# Substitutions in a minibinder against acylphosphatase

The target is an acylphosphatase from Neoptera.

Target sequence: MSLKLLSVDFEIHGKVQGVYFRKHTQEQGNQLGVRGWCMNTTRGTVIGNLQGTPDKILKMKNWLSTKGSPKSKITKAYFSNEQSISEYTQNEFIIKK

Starting binder: EPLPELSPEQRRRLAAAEQAREIYEVAKDMPPEMREEMVDILGNMVNLPPRDRRRYRRMARKAGNLEPFRRAIATLVLLIYLAEAAQ

Predicted complex (target, then binder):
């Protein structure tokens, strides 16, 4: 039996650009075993996608909502398009340009 | 003595229980609002009716006694596994 997996999109608002947020997000994702990607937007936010088991997704949601990188200040985290997936479509957590 | 071979249904139930245990072990140490979020995550995976979702969210918010929340997680994960088996 395979583990049940989720895909979740996110957008993080606050002081999240120019503070190594994407690098720390990648490190956190890889450490927790959450796959996906993140990138900066022209609006000053960070967007991305998470793939993982429900418990790992919960951990990642919590980190993205409350902690982030040391110099970041998170004001709001949005999560959307939460879907079950049958298999990963990514091999790791990457930073998109 | 060798262990009896498990049926596909028995294997499914054991897998669900194992994943539910892993999920609960993470969620139990989180703030109440994050425990509610776990109910929403799992509930979305099985299209949980609104009344049942409200009840399980209330269980996730309870202070002091998380046994109802643990059982809710176990039920939701089992429903997820059973829904996939019916495909």
């Amino acid at each position: 039996m395979s583990l049940k997996l989720l895909s979740v999109d996110f957008e993080i608002h606050g002081k999240v650009q120019g503070v190594y947020f994407r690098k720390h997000t990648q490190e956190q994702g890889n450490q927790l075993g959450v796959r996906g990607w993140c990138m900066n937007t022209t609006r000053g936010t960070v967007i991305g996608n998470l793939q993982g088991t429900p418990d790992k997704i919960l951990k990642m949601k919590n980190w993205l909502s409350t902690k982030g990188s040391p110099k970041s200040k998170i004001t709001k985290a949005y999560f959307s398009n939460e879907q079950s997936i049958s298999e990963y479509t990514q091999n790791e957590f990457i930073i998109k340009k | 003595e060798p262990l009896p071979e498990l049926s596909p249904e028995q294997r499914r139930r054991l897998a669900a229980a194992e994943q539910a245990r892993e999920i609960y072990e993470v969620a139990k140490d989180m703030p109440p609002e994050m425990r509610e979020e776990m109910v929403d995550i799992l509930g979305n995976m099985v299209n949980l009716p609104p009344r049942d979702r409200r009840r399980y969210r209330r269980m996730a918010r309870k202070a002091g006694n998380l046994e109802p929340f643990r059982r809710a997680i176990a039920t939701l994960v089992l429903l997820i596994y059973l829904a996939e088996a019916a495909q």

All structures and binding effects described here are computed, and none has been measured.

## 1. P2E+M45L+E84D

The binder's Pro2 has no steady contact, Met45 (helix 2) rests on target Leu6, and Glu84 (helix 4) forms a salt bridge with target Lys4. The mutant ranks lower than its parent, the starting design. Leu45 adds target Gln83 and Ser84, Asp84 keeps the bridge, and Glu2 stays free, so these contacts do not explain the loss.

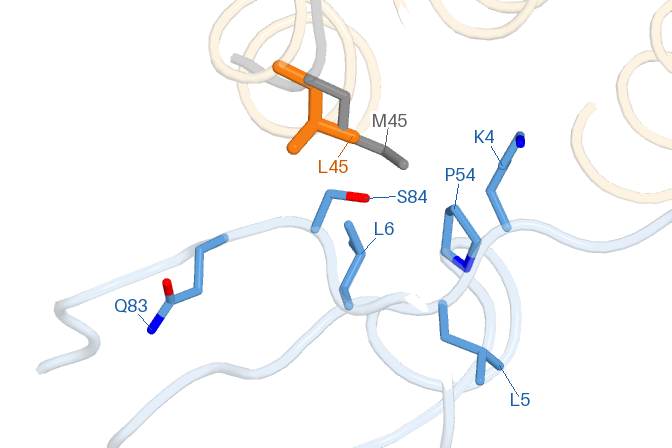
M45L near target Leu6, Gln83 and Ser84, with the old side chain gray, the new one orange and target residues blue. The close-ups each come from a single predicted structure, whose polar contacts are dashed; the text goes by what most predictions agree on, which may be fewer bonds.

## 2. E84K

This substitution reverses the charge paired with target Lys4. Predicted affinity falls sharply. Lys84 touches only target Met1, probably repelled by the lysine that glutamate attracted.

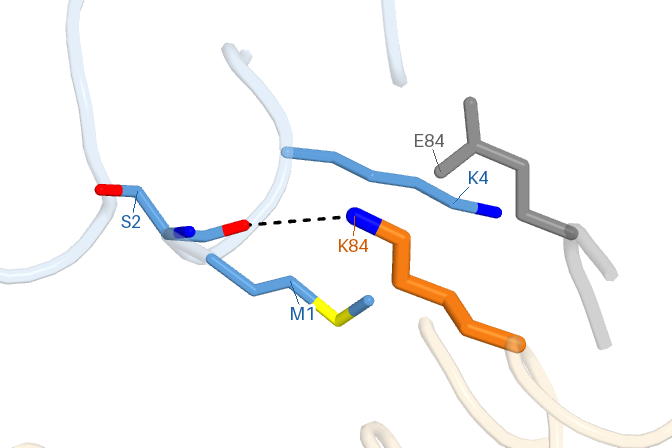
E84K beside target Met1, Ser2 and Lys4.

## 3. P8N+Q19K+M34N

In helix 1, Pro8 lacks steady contacts, while Gln19 touches target Leu3 and Lys4, hydrogen-bonding to the latter's backbone. Met34 (helix 2) meets target Leu58 and Asn62. The combination is computed to be highly unfavorable. No reliable binding mode emerges, and no single substitution can be blamed.

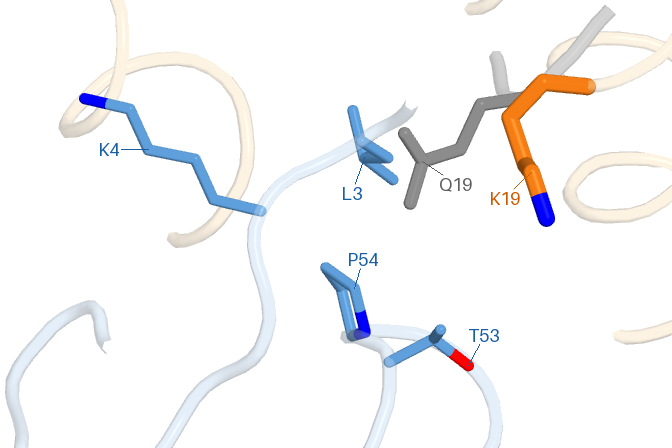
Q19K near target Leu3, Lys4 and Pro54.

## 4. E84W

A large aromatic replaces the glutamate bridging to target Lys4. This is predicted to destabilize the complex greatly. Trp84 lies against target Met1 and Lys4, but the salt bridge and Gln19's backbone hydrogen bond disappear. The ring may be too bulky here.

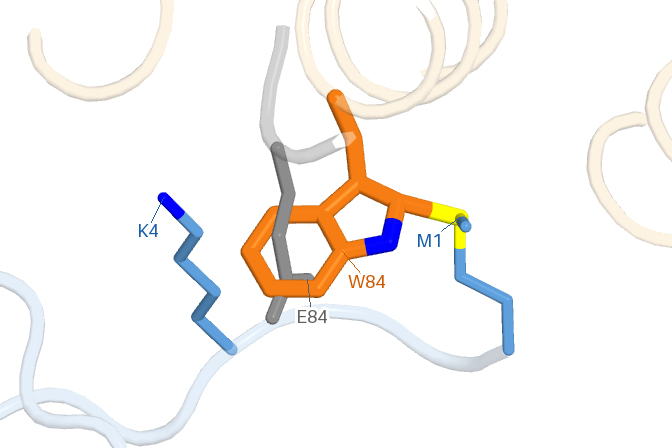
E84W with target Met1 and Lys4.

## 5. Q19R+V26K+E37D

Gln19 bonds to the backbone of target Lys4, Val26 (helix 1) touches target Asp55 and Lys59, and Glu37 (helix 2) pairs with target Lys61. The mutant ranks far lower, and its placement is uncertain. New positive charges near target lysines could be responsible, as could the shorter reach of Asp37.

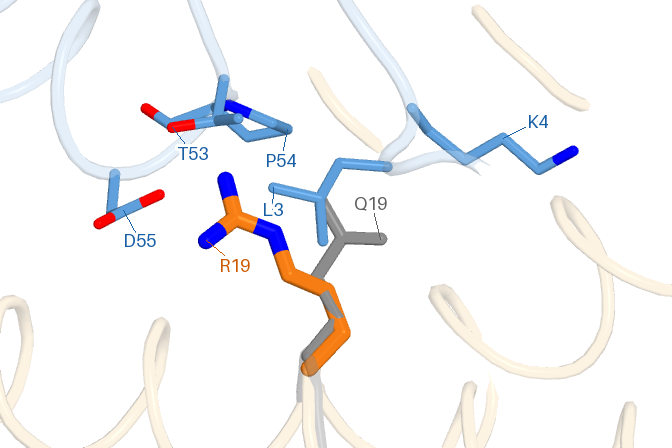
Q19R overlaid on the parent's pose, near target Leu3, Lys4 and Asp55.

## 6. I23M+M45A+A63G

Ile23 (helix 1) sits against target Pro54 and Asp55, Met45 against target Leu6, and Ala63 in a loop without steady contacts. Predicted affinity drops steeply, leaving no trustworthy model of the complex. Lost nonpolar surface at position 45 is one possible cause among several.

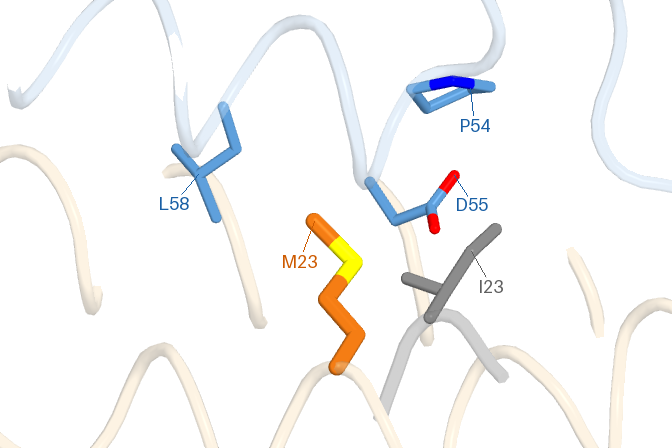
I23M beside target Pro54, Asp55 and Leu58.

## 7. Q19H

Histidine replaces the glutamine that contacts target Leu3 and the Lys4 backbone. The substitution is predicted to diminish binding. His19 touches target Ser2 and Leu3 without a hydrogen bond, and Ile23 leaves target Pro54 and Asp55. A rigid ring probably cannot reach the backbone as glutamine does.

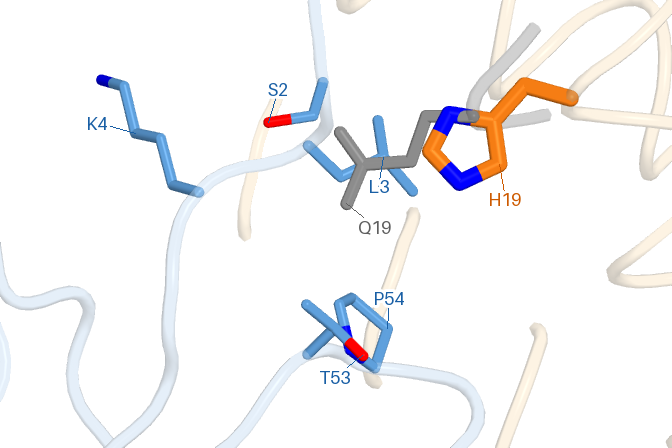
Q19H near target Ser2, Leu3 and Lys4.

## 8. E84Q

The acid paired with target Lys4 becomes an amide of similar size. Predicted affinity rises, and this mutant becomes the parent. Gln84 only grazes the target's first four residues, while Gln19 moves its backbone bond to target Leu3 and Met45 gains target Lys4 and Pro54. The salt bridge is dispensable, perhaps because a neutral amide lets the target's N-terminus settle differently.

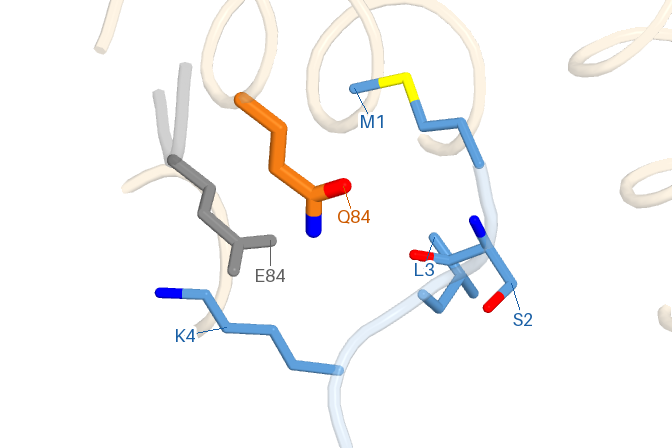
E84Q alongside target Met1 through Lys4.

## 9. A85M

Ala85, in helix 4, just brushes target Met1. The ranking is essentially unchanged, and the parent stays. Methionine makes equally faint contact, so its extra length seems to go unused.

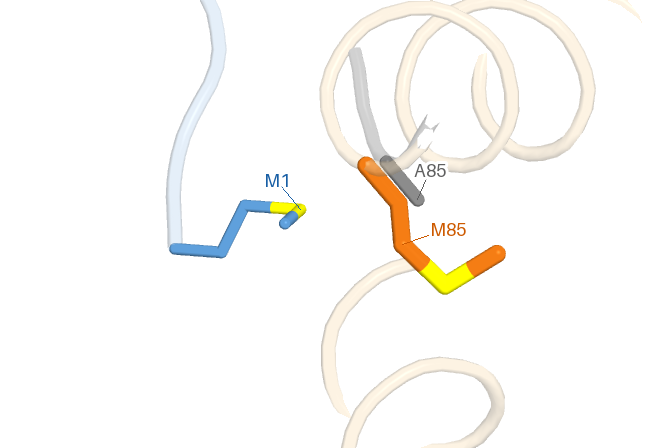
A85M near target Met1.

## 10. M30W

Met30, in the loop between helices 1 and 2, lies against target Leu58 and Lys59. Tryptophan is computed to be strongly unfavorable. The binder has no dependable placement, possibly because the stiff ring cannot fit where a flexible chain does.

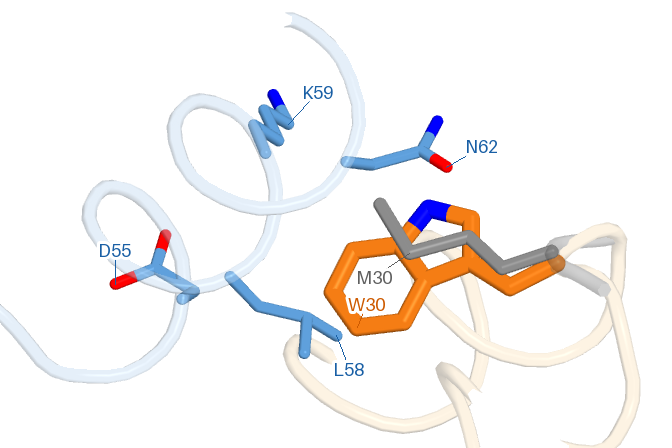
M30W overlaid on the parent's pose, near target Leu58, Lys59 and Asn62.

## 11. P31Q+E37Y+Q84W

Loop residue Pro31 skims target Asn62, Glu37 touches target Leu58 and bridges to Lys61, and Gln84 grazes the target's N-terminus. The mutant ranks far below the parent, with no convincing bound arrangement. Trp84 was already costly alone, and removing the Lys61 bridge may add to the damage.

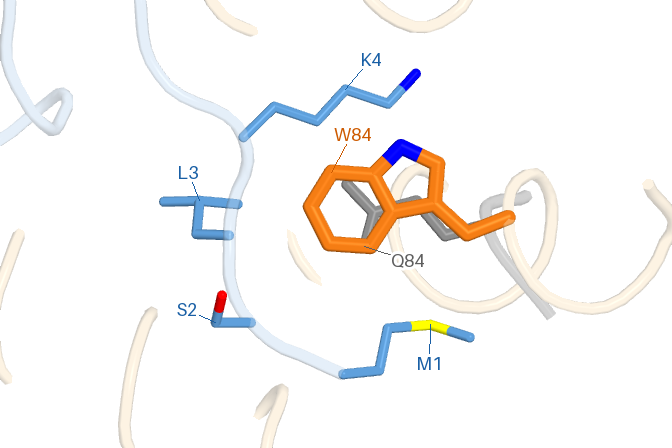
Q84W beside target Met1 through Lys4.

## 12. Y81L

Tyr81 (helix 4) contacts target Met1 and Leu3 and hydrogen-bonds to the Met1 backbone. Leucine is predicted to boost binding greatly and is carried forward. Leu81 nestles against target Met1, Ser2 and Leu3, Gln19 takes up a bond to the Met1 backbone, and Ile41 gains target Leu58. The smaller nonpolar side chain plausibly lets the target's tail fit more closely.

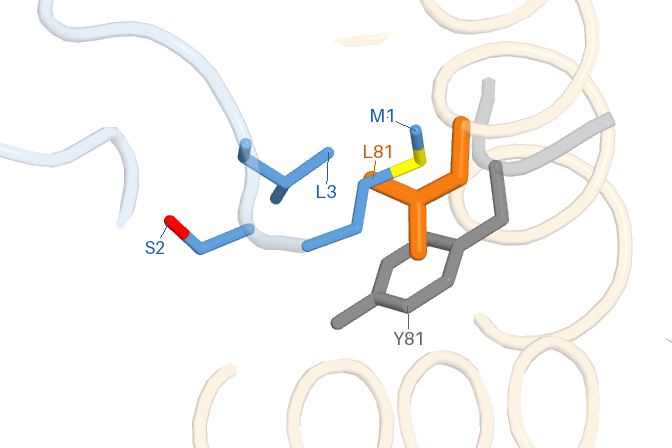
Y81L with target Met1, Ser2 and Leu3.

## 13. I80Y

Ile80 (helix 4) rests on target Leu3. With tyrosine, the mutant ranks much lower. Tyr80 adds a hydrogen bond to the backbone of target Lys4, but Met34, Ile41 and Val77 lose target Lys61, Leu58 and Leu3, respectively. The ring likely shifts the binder at the expense of packing elsewhere.

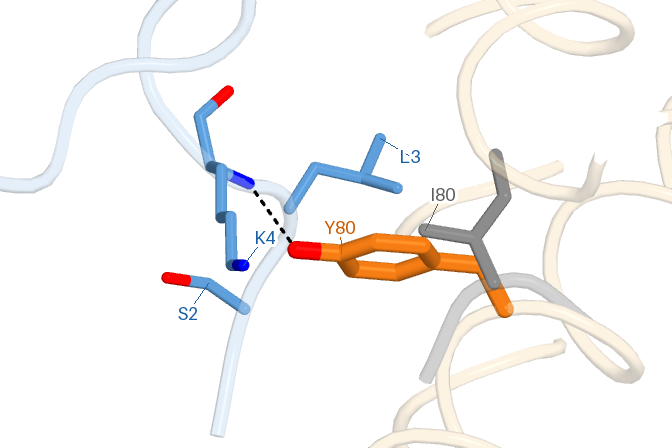
I80Y near target Ser2, Leu3 and Lys4.

## 14. M38A+D52E+L82K

Met38 (helix 2) touches target Leu58, whereas Asp52 (helix 3) and Leu82 (helix 4) have no steady contacts. The set is predicted to stabilize the complex, making this the new parent. Ala38 still meets target Leu58, Val26 gains that contact as Met34 loses it, and Ile23 reaches target Asp55. Glu52 and Lys82 remain unengaged. Alanine may make room for repacking, but its contribution is not isolated.

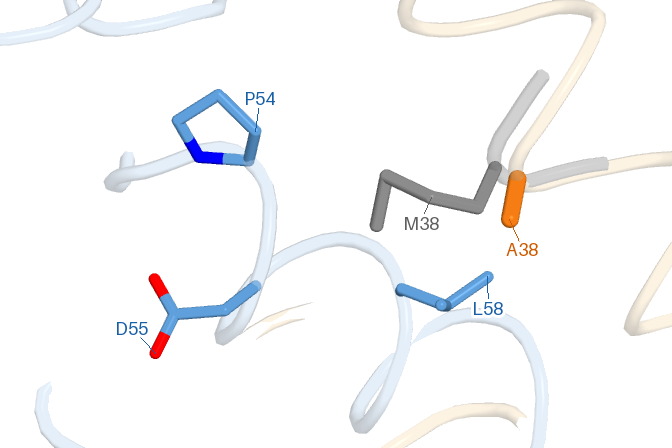
M38A near target Pro54, Asp55 and Leu58.

## 15. I80W

Tryptophan replaces the isoleucine lying on target Leu3. Predicted affinity falls a long way. Trp80 reaches target Lys4, Leu6 and Pro54 and hydrogen-bonds to target Ser84, but leaves Leu3, and Gln19 loses both backbone bonds. As with tyrosine, added bulk seems to disrupt more than it contributes.

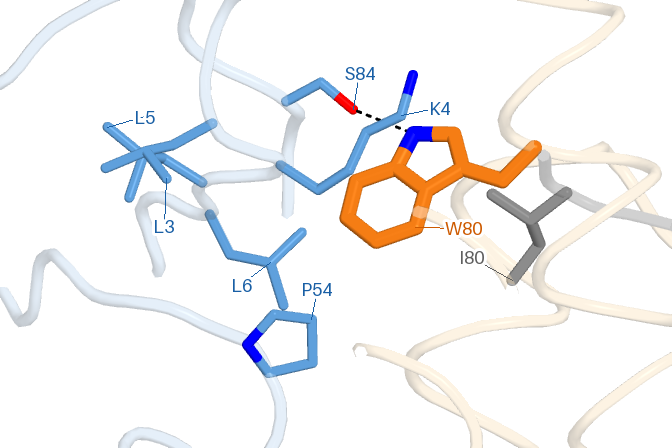
I80W among target Lys4, Leu6, Pro54 and Ser84.

## 16. M34E

Met34 now lies along target Lys61 and Asn62. Glutamate is predicted to destabilize the complex severely. Glu34 hydrogen-bonds to target Asn62 but forms no salt bridge with Lys61, and Gln84 loses a bond to the backbone of target Ser2. One polar contact probably cannot repay the lost nonpolar packing.

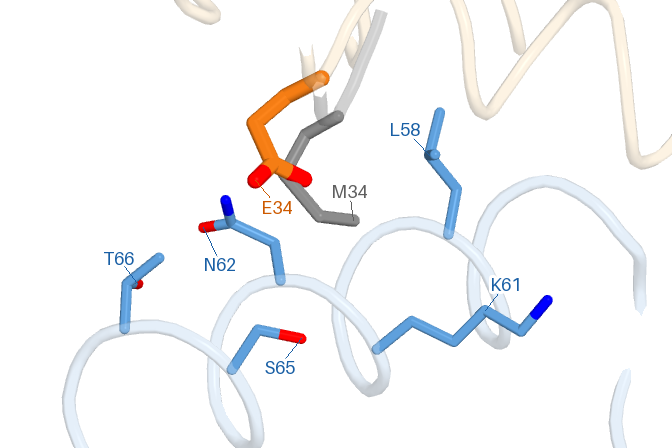
M34E near target Lys61 and Asn62.

## 17. Q19E+I23M+L81N

Gln19 bonds to the backbone of target Met1 and Leu3, Ile23 touches target Asp55, and Leu81 covers target Met1 through Leu3. This mutant ranks lower. Glu19 hydrogen-bonds to target Ser2 and Leu3, and Met23 adds target Pro54 and Leu58, but Asn81 retains only Ser2. Lost packing at position 81 may outweigh the gains, though the effects cannot be separated.

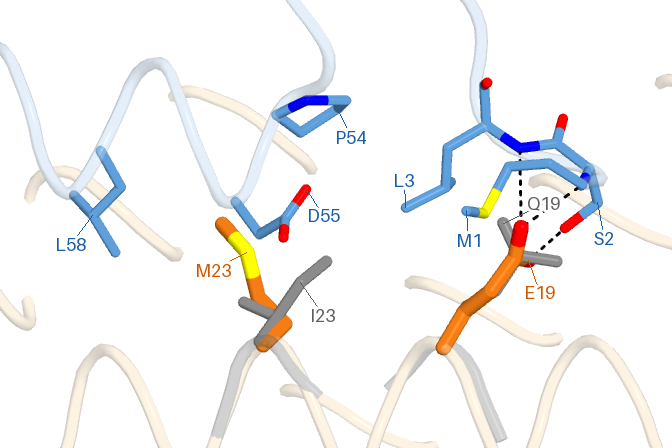
Q19E and I23M near target Met1 through Leu3, Pro54, Asp55 and Leu58.

## What the predictions favor

The best design is mutant 14, carrying M38A+D52E+Y81L+L82K+E84Q. It ranks far above the start, with a confidently modelled interface.

Final binder: EPLPELSPEQRRRLAAAEQAREIYEVAKDMPPEMREEAVDILGNMVNLPPRERRRYRRMARKAGNLEPFRRAIATLVLLILKAQAAQ

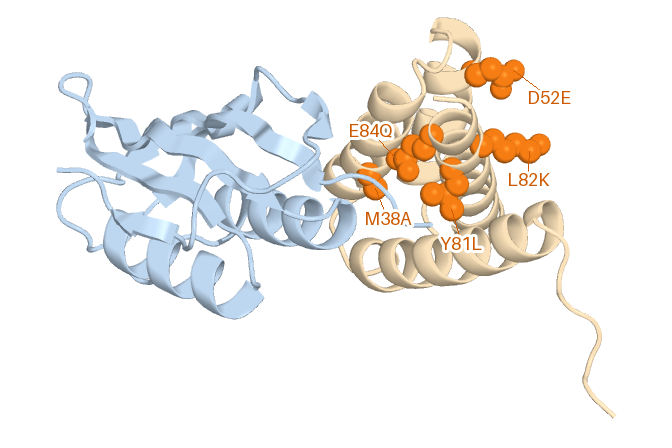
The final complex, with the target pale blue, the binder pale orange and side chains differing from the start as orange spheres.

At the target's N-terminus, the predictions favor compact nonpolar packing and neutral amides. The binder's Val77, Ile80 and Leu81 gather around target Leu3, while Gln19 and Gln84 hydrogen-bond to the backbone of the target's first four residues. Nearby, Met45 spans target Lys4, Leu6 and Pro54.

Along the target helix bearing Leu58, the favored surface is mostly nonpolar. The binder's Val26, Met30, Ala38 and Ile41 surround that leucine, Met34 covers target Lys61 and Asn62, and Glu37 pairs with Lys61. Support for Ala38 and Glu37 comes only from combined substitutions.

The predictions argue against large aromatics at binder positions 30, 80, 81 and 84, lysine at 84, histidine at 19 and glutamate at 34. They also disfavor gaining a hydrogen bond at the cost of the surrounding packing.